Reshaping an antibody against an AlpA family protein

The target is an AlpA family phage regulatory protein from an uncultured Caudovirales phage.

Target sequence: MSNSGRMSKSQIDWDMIDTYAELKGVSYWARRKWRQRNHVPHKWRIGLVWWSAGRISLKWFQDMDKQNQEEAA

Starting antibody Fv, with heavy (HC) and light (LC) chains each numbered sequentially: VH: EVQLVQSGAEVKKPGSSVKVSCKASGYISDDLVIHWVRQAPGQGLEWIGYIIVEYGLKKYAQKFQGRVTLTSDKSTSTAYMELSSLRSEDTAVYYCARGSGTIGGLGVWGQGTTVTVSS VL: DIQMTQSPSSLSASVGDRVTITCRASEHVYKYLSWYQQKPGKVPKLLIYNAKSLEEGVPSRFSGSGSGTDFTLTISSLQPEDVATYYCQHDLAGPWTFGQGTRLEIK

Co-folded model of the target and the binder:
Amino acid sequence: MSNSGRMSKSQIDWDMIDTYAELKGVSYWARRKWRQRNHVPHKWRIGLVWWSAGRISLKWFQDMDKQNQEEAA
Amino acid sequence: EVQLVQSGAEVKKPGSSVKVSCKASGYISDDLVIHWVRQAPGQGLEWIGYIIVEYGLKKYAQKFQGRVTLTSDKSTSTAYMELSSLRSEDTAVYYCARGSGTIGGLGVWGQGTTVTVSS
Amino acid sequence: DIQMTQSPSSLSASVGDRVTITCRASEHVYKYLSWYQQKPGKVPKLLIYNAKSLEEGVPSRFSGSGSGTDFTLTISSLQPEDVATYYCQHDLAGPWTFGQGTRLEIK
Repeated sequence: MSNSGRMSKSQIDWDMIDTYAELKGVSYWARRKWRQRNHVPHKWRIGLVWWSAGRISLKWFQDMDKQNQEEAA
Repeated sequence: EVQLVQSGAEVKKPGSSVKVSCKASGYISDDLVIHWVRQAPGQGLEWIGYIIVEYGLKKYAQKFQGRVTLTSDKSTSTAYMELSSLRSEDTAVYYCARGSGTIGGLGVWGQGTTVTVSS
Repeated sequence: DIQMTQSPSSLSASVGDRVTITCRASEHVYKYLSWYQQKPGKVPKLLIYNAKSLEEGVPSRFSGSGSGTDFTLTISSLQPEDVATYYCQHDLAGPWTFGQGTRLEIK
């Protein structure tokens, strides 16, 4: 459940991910699916970490993948 | 509470290099990202670059490309900034600073390191 | 590198005045803009992040507005302790950059 009224310091900013992907030419529908599926393709992850100056972390992607695996099981 | 402690003041001659350290202490719940910012006497803030200490991933301002090197030692939570081919215009206070988790802005600053370049 | 231009470079205002400082980015930076306060002889202090979000411990008379290329820092009622230089700074794609600063004095 997201914090709909206020972004906490521990929550990822999906608007930031969307902004980066748009700048890299990812289509709107592909970006929409990333958020809907809670999954960012591996090829974008290092670039996001660099672009965001570490605000988007490799640990966050690790936690995202773990959560997705648990939900699929 | 994260604290950033920098190495002491340096007096350097033109053409030489300087290496400033920035050690993070306290509780660090996310990746440690250290930004470097300088301020010449009577002048504004100038961003130099950042390094993600854990991975050594870095980015520099275009103005400093070729003269600055950012490195880190993740075992000591320490970042380093080395500036080469020093000139009098490099005389400044050099700050390290850290962002606040996953949101923008530089919320924690080191005390600054004065680097004086004189002949 | 995206350039950040502040206006005015300096200003004088009276205690109680509403003060407005503007910042313009040379390219679209969305919401990724911060404001800092630096008093003489002190390290910079973060006031505002993500254009509009107030950092913890910052008085509520400070507010930020704008998005894209045009941003504003407002002090609703100037206090004597607000004498400082104010900087904007973007943190979008590419290297971060600071504005040149706005020096605020009490008249």

All structures and binding effects here are computed predictions, not measurements.

The first candidate combines HC Y50R and I52N. Tyr50 hydrogen-bonds to the backbone of target Trp50 and rests against target Ala53, while Ile52 only grazes target Val49 and Gly54. The pair is predicted to be strongly deleterious. No reliable binding pose emerges. Charged and polar groups may suit this nonpolar patch poorly, though neither replacement can be blamed alone.

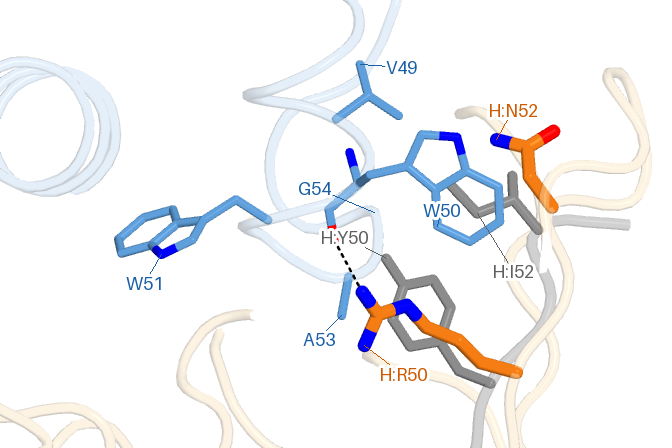
HC Y50R and I52N beside target Val49, Trp50, Trp51, Ala53 and Gly54, with old side chains gray, new ones orange and target residues blue. The close-ups each come from a single predicted structure, whose polar contacts are dashed; the text goes by what most predictions agree on, which may be fewer bonds.

Again from the starting design, LC Y30K replaces a tyrosine that lies against target Thr19. This is expected to enhance affinity, and it becomes the incumbent. Lysine keeps the packing and adds a hydrogen bond to Thr19, probably helped by its flexible reach. The pose also shifts: HC Lys58 gains a backbone hydrogen bond to target Trp50, while LC Lys31 loses its salt bridge with target Asp15. The benefit may therefore be more than local.

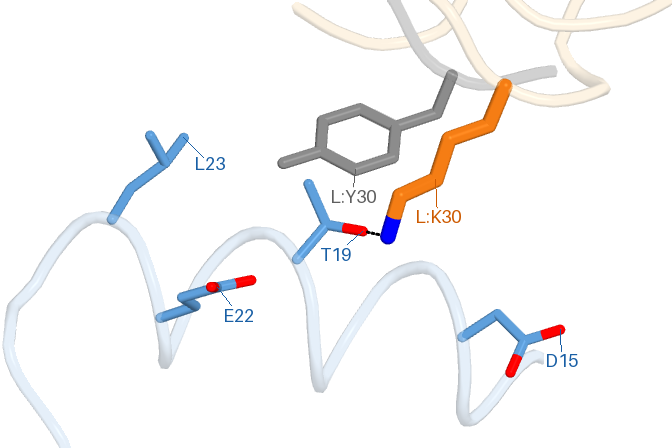
LC Y30K with target Asp15, Thr19, Glu22 and Leu23.

Next come HC T102I and LC K30R. Thr102 hydrogen-bonds to the backbone of target Gln11 and, through its own backbone, to target Arg55; Lys30 holds target Thr19. The combination is predicted to be neutral, so the incumbent stays. Isoleucine trades the Gln11 bond for packing on target Met7 and Gln11, and arginine keeps Thr19 while adding a salt bridge to target Glu22. Gains and losses may cancel.

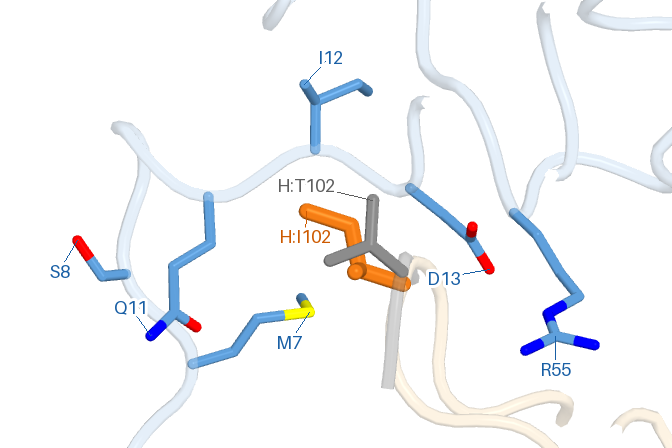
HC T102I with target Met7, Ser8, Gln11, Ile12, Asp13 and Arg55.

Another candidate pairs HC V33T with K58T. Val33 now only brushes target Ala53 and Gly54, and Lys58 bonds to target Trp50 through its backbone. Together they are predicted to be beneficial, and both are carried forward. Threonine is about the size of valine but has a hydroxyl, and Thr33 both packs on Ala53 and hydrogen-bonds to its backbone. Thr58 preserves the Trp50 bond. The pose moves, settling HC Ile52 against target Val49 and Ala53. The new Thr33 bond is a plausible cause, but neither replacement is tested alone.

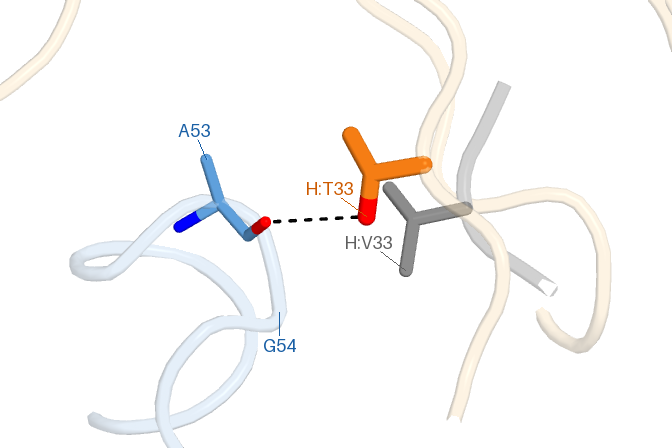
HC V33T with target Ala53 and Gly54.

HC S100G and LC E55P alter residues that have no persistent target contact in the incumbent. The predicted effect is neutral, and neither is kept. Glycine and proline make no lasting contact either, which may be why such different backbone preferences are tolerated.

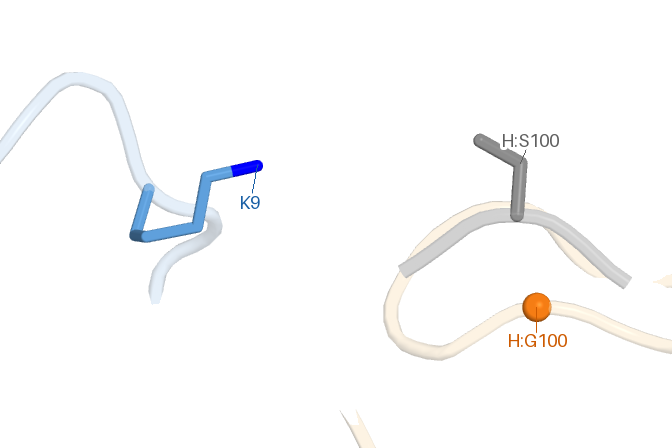
HC S100G with target Lys9.

HC Y55K and LC Y49D each exchange a tyrosine for a charged residue. HC Tyr55 lies on target Val49 and Leu58, and LC Tyr49, in the framework, lies on target Lys9. This candidate is expected to reduce affinity. Lys55 keeps Leu58 but loses Val49, and Asp49 forms no stable contact with Lys9 despite the opposite charge. Lost aromatic packing at either site could be responsible.

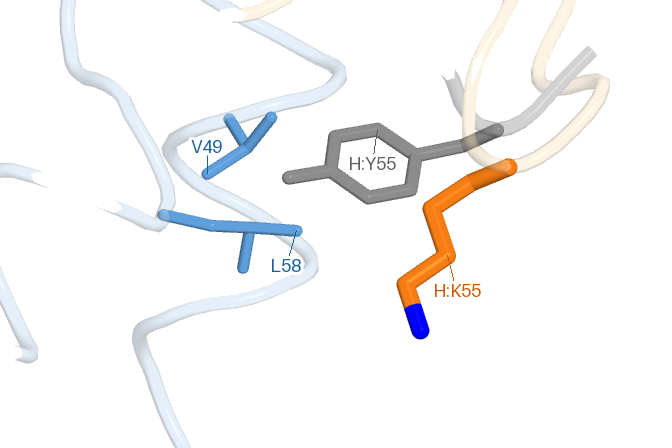
HC Y55K with target Val49 and Leu58.

The following candidate carries HC D31H and LC L92Y. Asp31 skims target Val49, Gly54, Ser57 and Leu58, while Leu92 packs against target Trp51 and bonds to target Arg55 through its backbone. The prediction is deleterious. His31 rests on Ser57, but Tyr92 gives up both Trp51 and Arg55 and touches target Thr19 instead. The larger ring may not fit where leucine sits, although the histidine could also contribute.

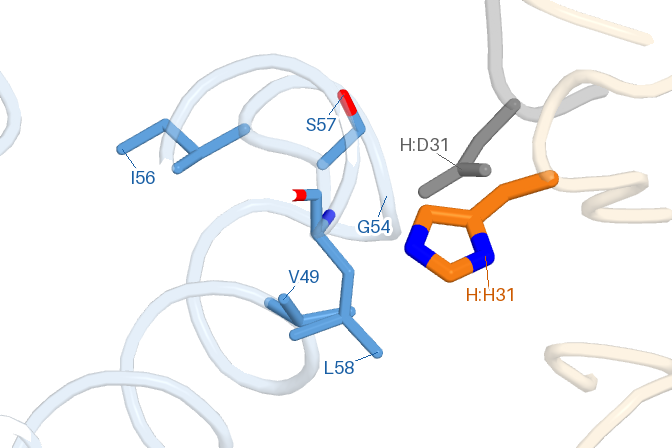
HC D31H with target Val49, Gly54, Ile56, Ser57 and Leu58.

On its own, HC I52S shortens the side chain that contacts target Val49 and Ala53. It is expected to reduce affinity. Serine holds neither residue, and the pose shifts. HC Thr33 loses Ala53 and HC Tyr50 loses its bond to target Trp50, with new contacts elsewhere apparently unable to compensate. Isoleucine seems to seat its neighbors as well as itself.

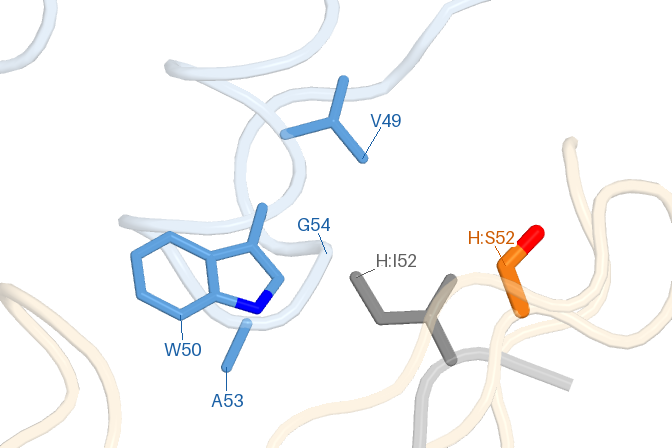
HC I52S with target Val49, Trp50, Ala53 and Gly54.

HC Y50K arrives together with L57M. Tyr50 bonds to the backbone of target Trp50 and touches target Ala53, and Leu57 leans on Trp50. A large drop in affinity is predicted. Yet lysine reproduces the tyrosine's contacts, and methionine keeps Trp50 while adding target Ile46. LC Leu92 loses its bond to target Arg55, but the contacts do not explain so steep a decline. A flexible, charged chain may be a poor substitute for a rigid ring.

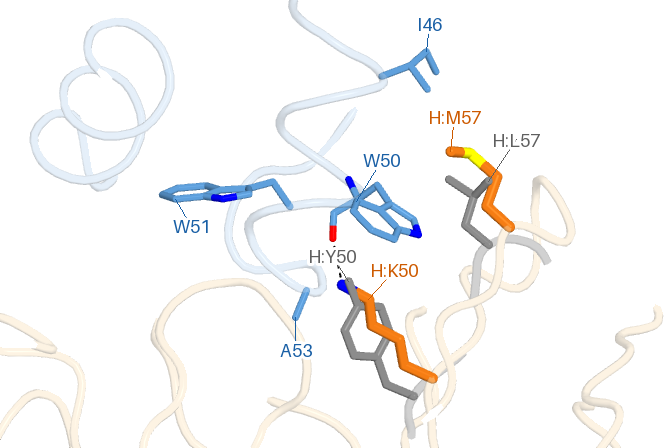
HC Y50K and L57M with target Ile46, Trp50, Trp51 and Ala53.

HC E54N removes a negative charge from a residue with no consistent hold on the target. It is predicted to be neutral and is not adopted. Asparagine also finds no regular partner, suggesting that this charge matters little to the interface.

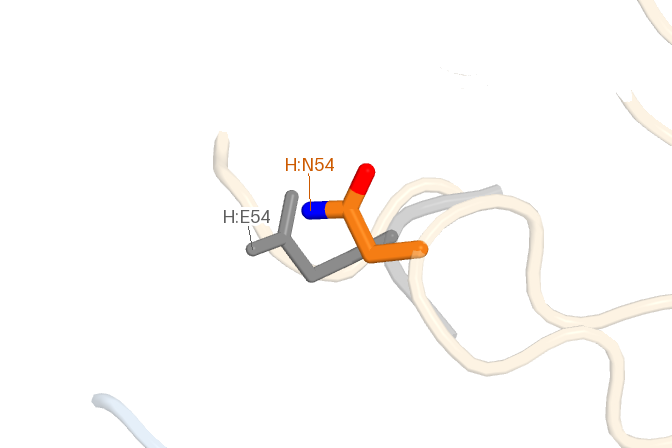
HC E54N, with no target residue near enough to be drawn.

With HC T33M, the replacement falls on the threonine that touches target Ala53 and bonds to its backbone. The result is predicted to be strongly deleterious. Methionine has no hydroxyl to make that bond and lies against target Gly54 instead, while HC Ile52 also loses Ala53. The longer side chain probably crowds a spot suited to a small one.

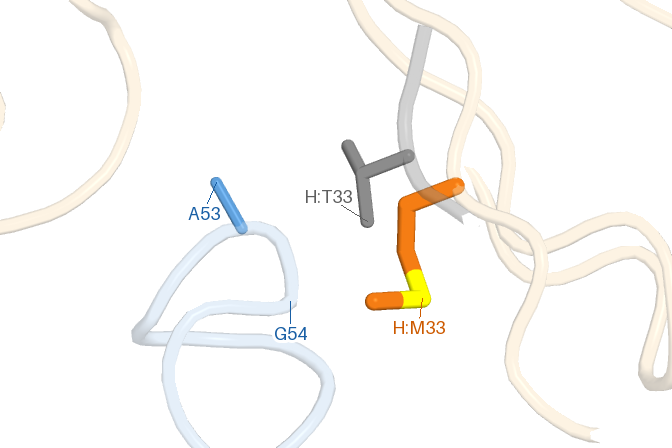
HC T33M with target Ala53 and Gly54.

HC S100L and LC G94A enlarge two residues that lack a lasting target contact. The pair is expected to enhance affinity and becomes the incumbent. Leu100 packs against target Lys9, whose long hydrocarbon stem can accept a nonpolar partner. That is the visible gain, but Ala94, though still without a steady contact, might help by stiffening its loop, so the credit cannot be divided.

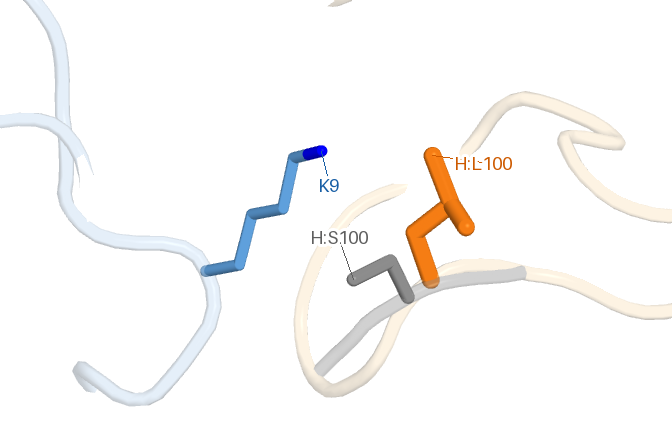
HC S100L with target Lys9.

HC Y50L changes only the tyrosine that engages target Ala53 and the backbone of target Trp50. Affinity is expected to fall sharply. Leucine keeps Ala53 but cannot make the hydrogen bond. HC Thr58 also loses Trp50, and HC Thr102 lets go of target Gln11. Taken with the arginine and lysine candidates, this suggests that the site needs ring and hydroxyl together.

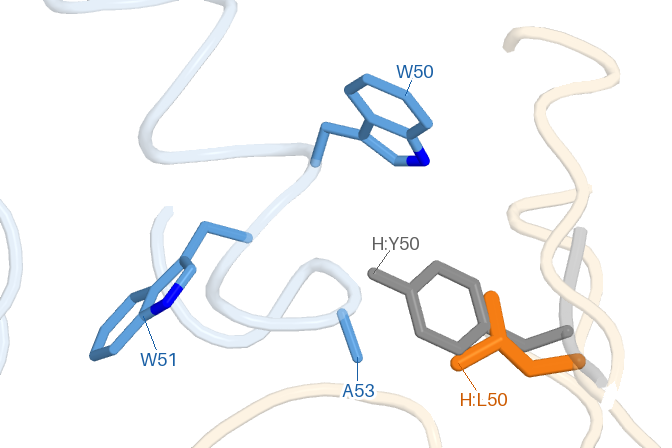
HC Y50L with target Trp50, Trp51 and Ala53.

HC L57I swaps in an isomer of the leucine that now touches target Ile46 and Trp50. It is predicted to be deleterious. Isoleucine retains Trp50 but loses Ile46, probably because branching closer to the backbone changes its reach.

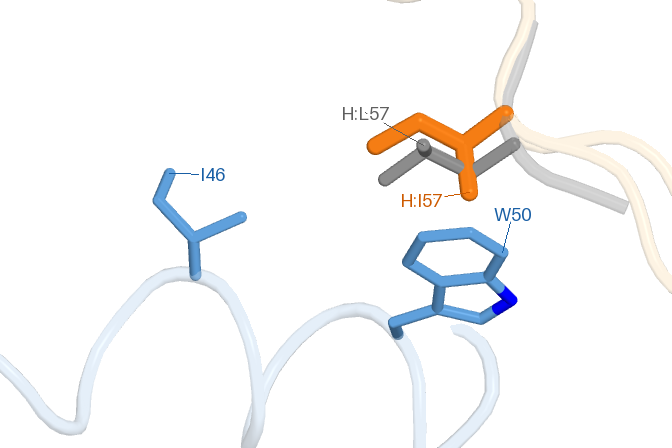
HC L57I with target Ile46 and Trp50.

HC I52P returns to the isoleucine resting on target Val49 and Ala53. This replacement is expected to reduce affinity greatly. Like serine, proline keeps neither contact, and HC Thr33 again loses Ala53. Missing nonpolar reach likely hurts in both cases, and proline may also distort the loop.

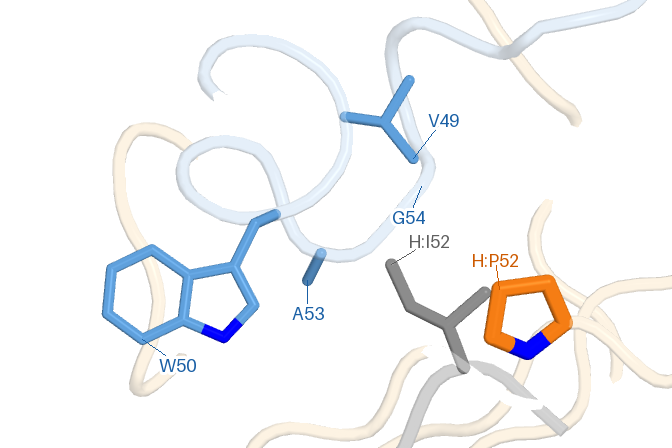
HC I52P with target Val49, Trp50, Ala53 and Gly54.

The best design carries HC V33T, K58T and S100L with LC Y30K and G94A. It is predicted to bind far better than the starting antibody, and its modelled interface is confident.

Final sequence: VH: EVQLVQSGAEVKKPGSSVKVSCKASGYISDDLTIHWVRQAPGQGLEWIGYIIVEYGLTKYAQKFQGRVTLTSDKSTSTAYMELSSLRSEDTAVYYCARGLGTIGGLGVWGQGTTVTVSS VL: DIQMTQSPSSLSASVGDRVTITCRASEHVKKYLSWYQQKPGKVPKLLIYNAKSLEEGVPSRFSGSGSGTDFTLTISSLQPEDVATYYCQHDLAAPWTFGQGTRLEIK

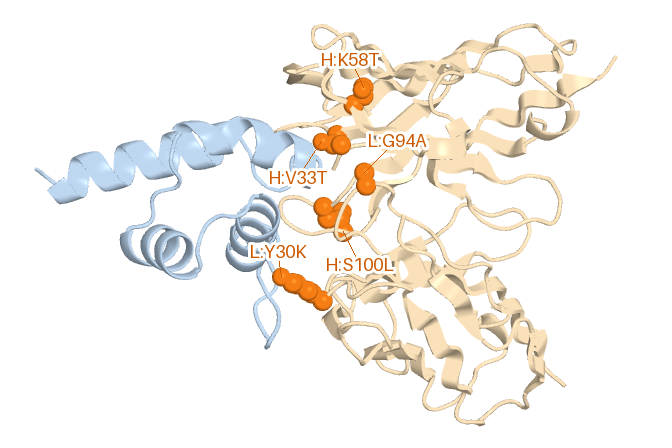
The whole final complex, with the target pale blue, the binder pale orange and side chains that differ from the start as orange spheres.

The predictions favor a close, largely nonpolar fit around target Ile46, Val49, Trp50, Ala53 and Leu58. That means a small hydroxyl-bearing threonine at HC 33, tyrosine at HC 50, isoleucine at HC 52 and leucine at HC 57, with the backbone of HC 58 bonding to Trp50. On evidence from paired replacements, they also favor keeping HC Tyr55 on Val49 and Leu58, and LC Leu92 on target Trp51.

Elsewhere the modelled interface is more polar. LC Lys30 bonds to target Thr19, and salt bridges join LC Lys31 to target Asp13 and Asp15, LC Asp91 to target Arg55, and LC Glu55 to target Lys9, though that last one comes and goes. LC Tyr32 covers target Asp13 and Met16, HC Thr102 bonds to the backbone of target Lys9 and Gln11, and HC Leu100 and Ile103 give Lys9 nonpolar company.

The predictions argue against a long side chain at HC 33, serine or proline at HC 52, isoleucine at HC 57, and trading the interface tyrosines for charged residues. Above all, they favor leaving HC Tyr50 in place.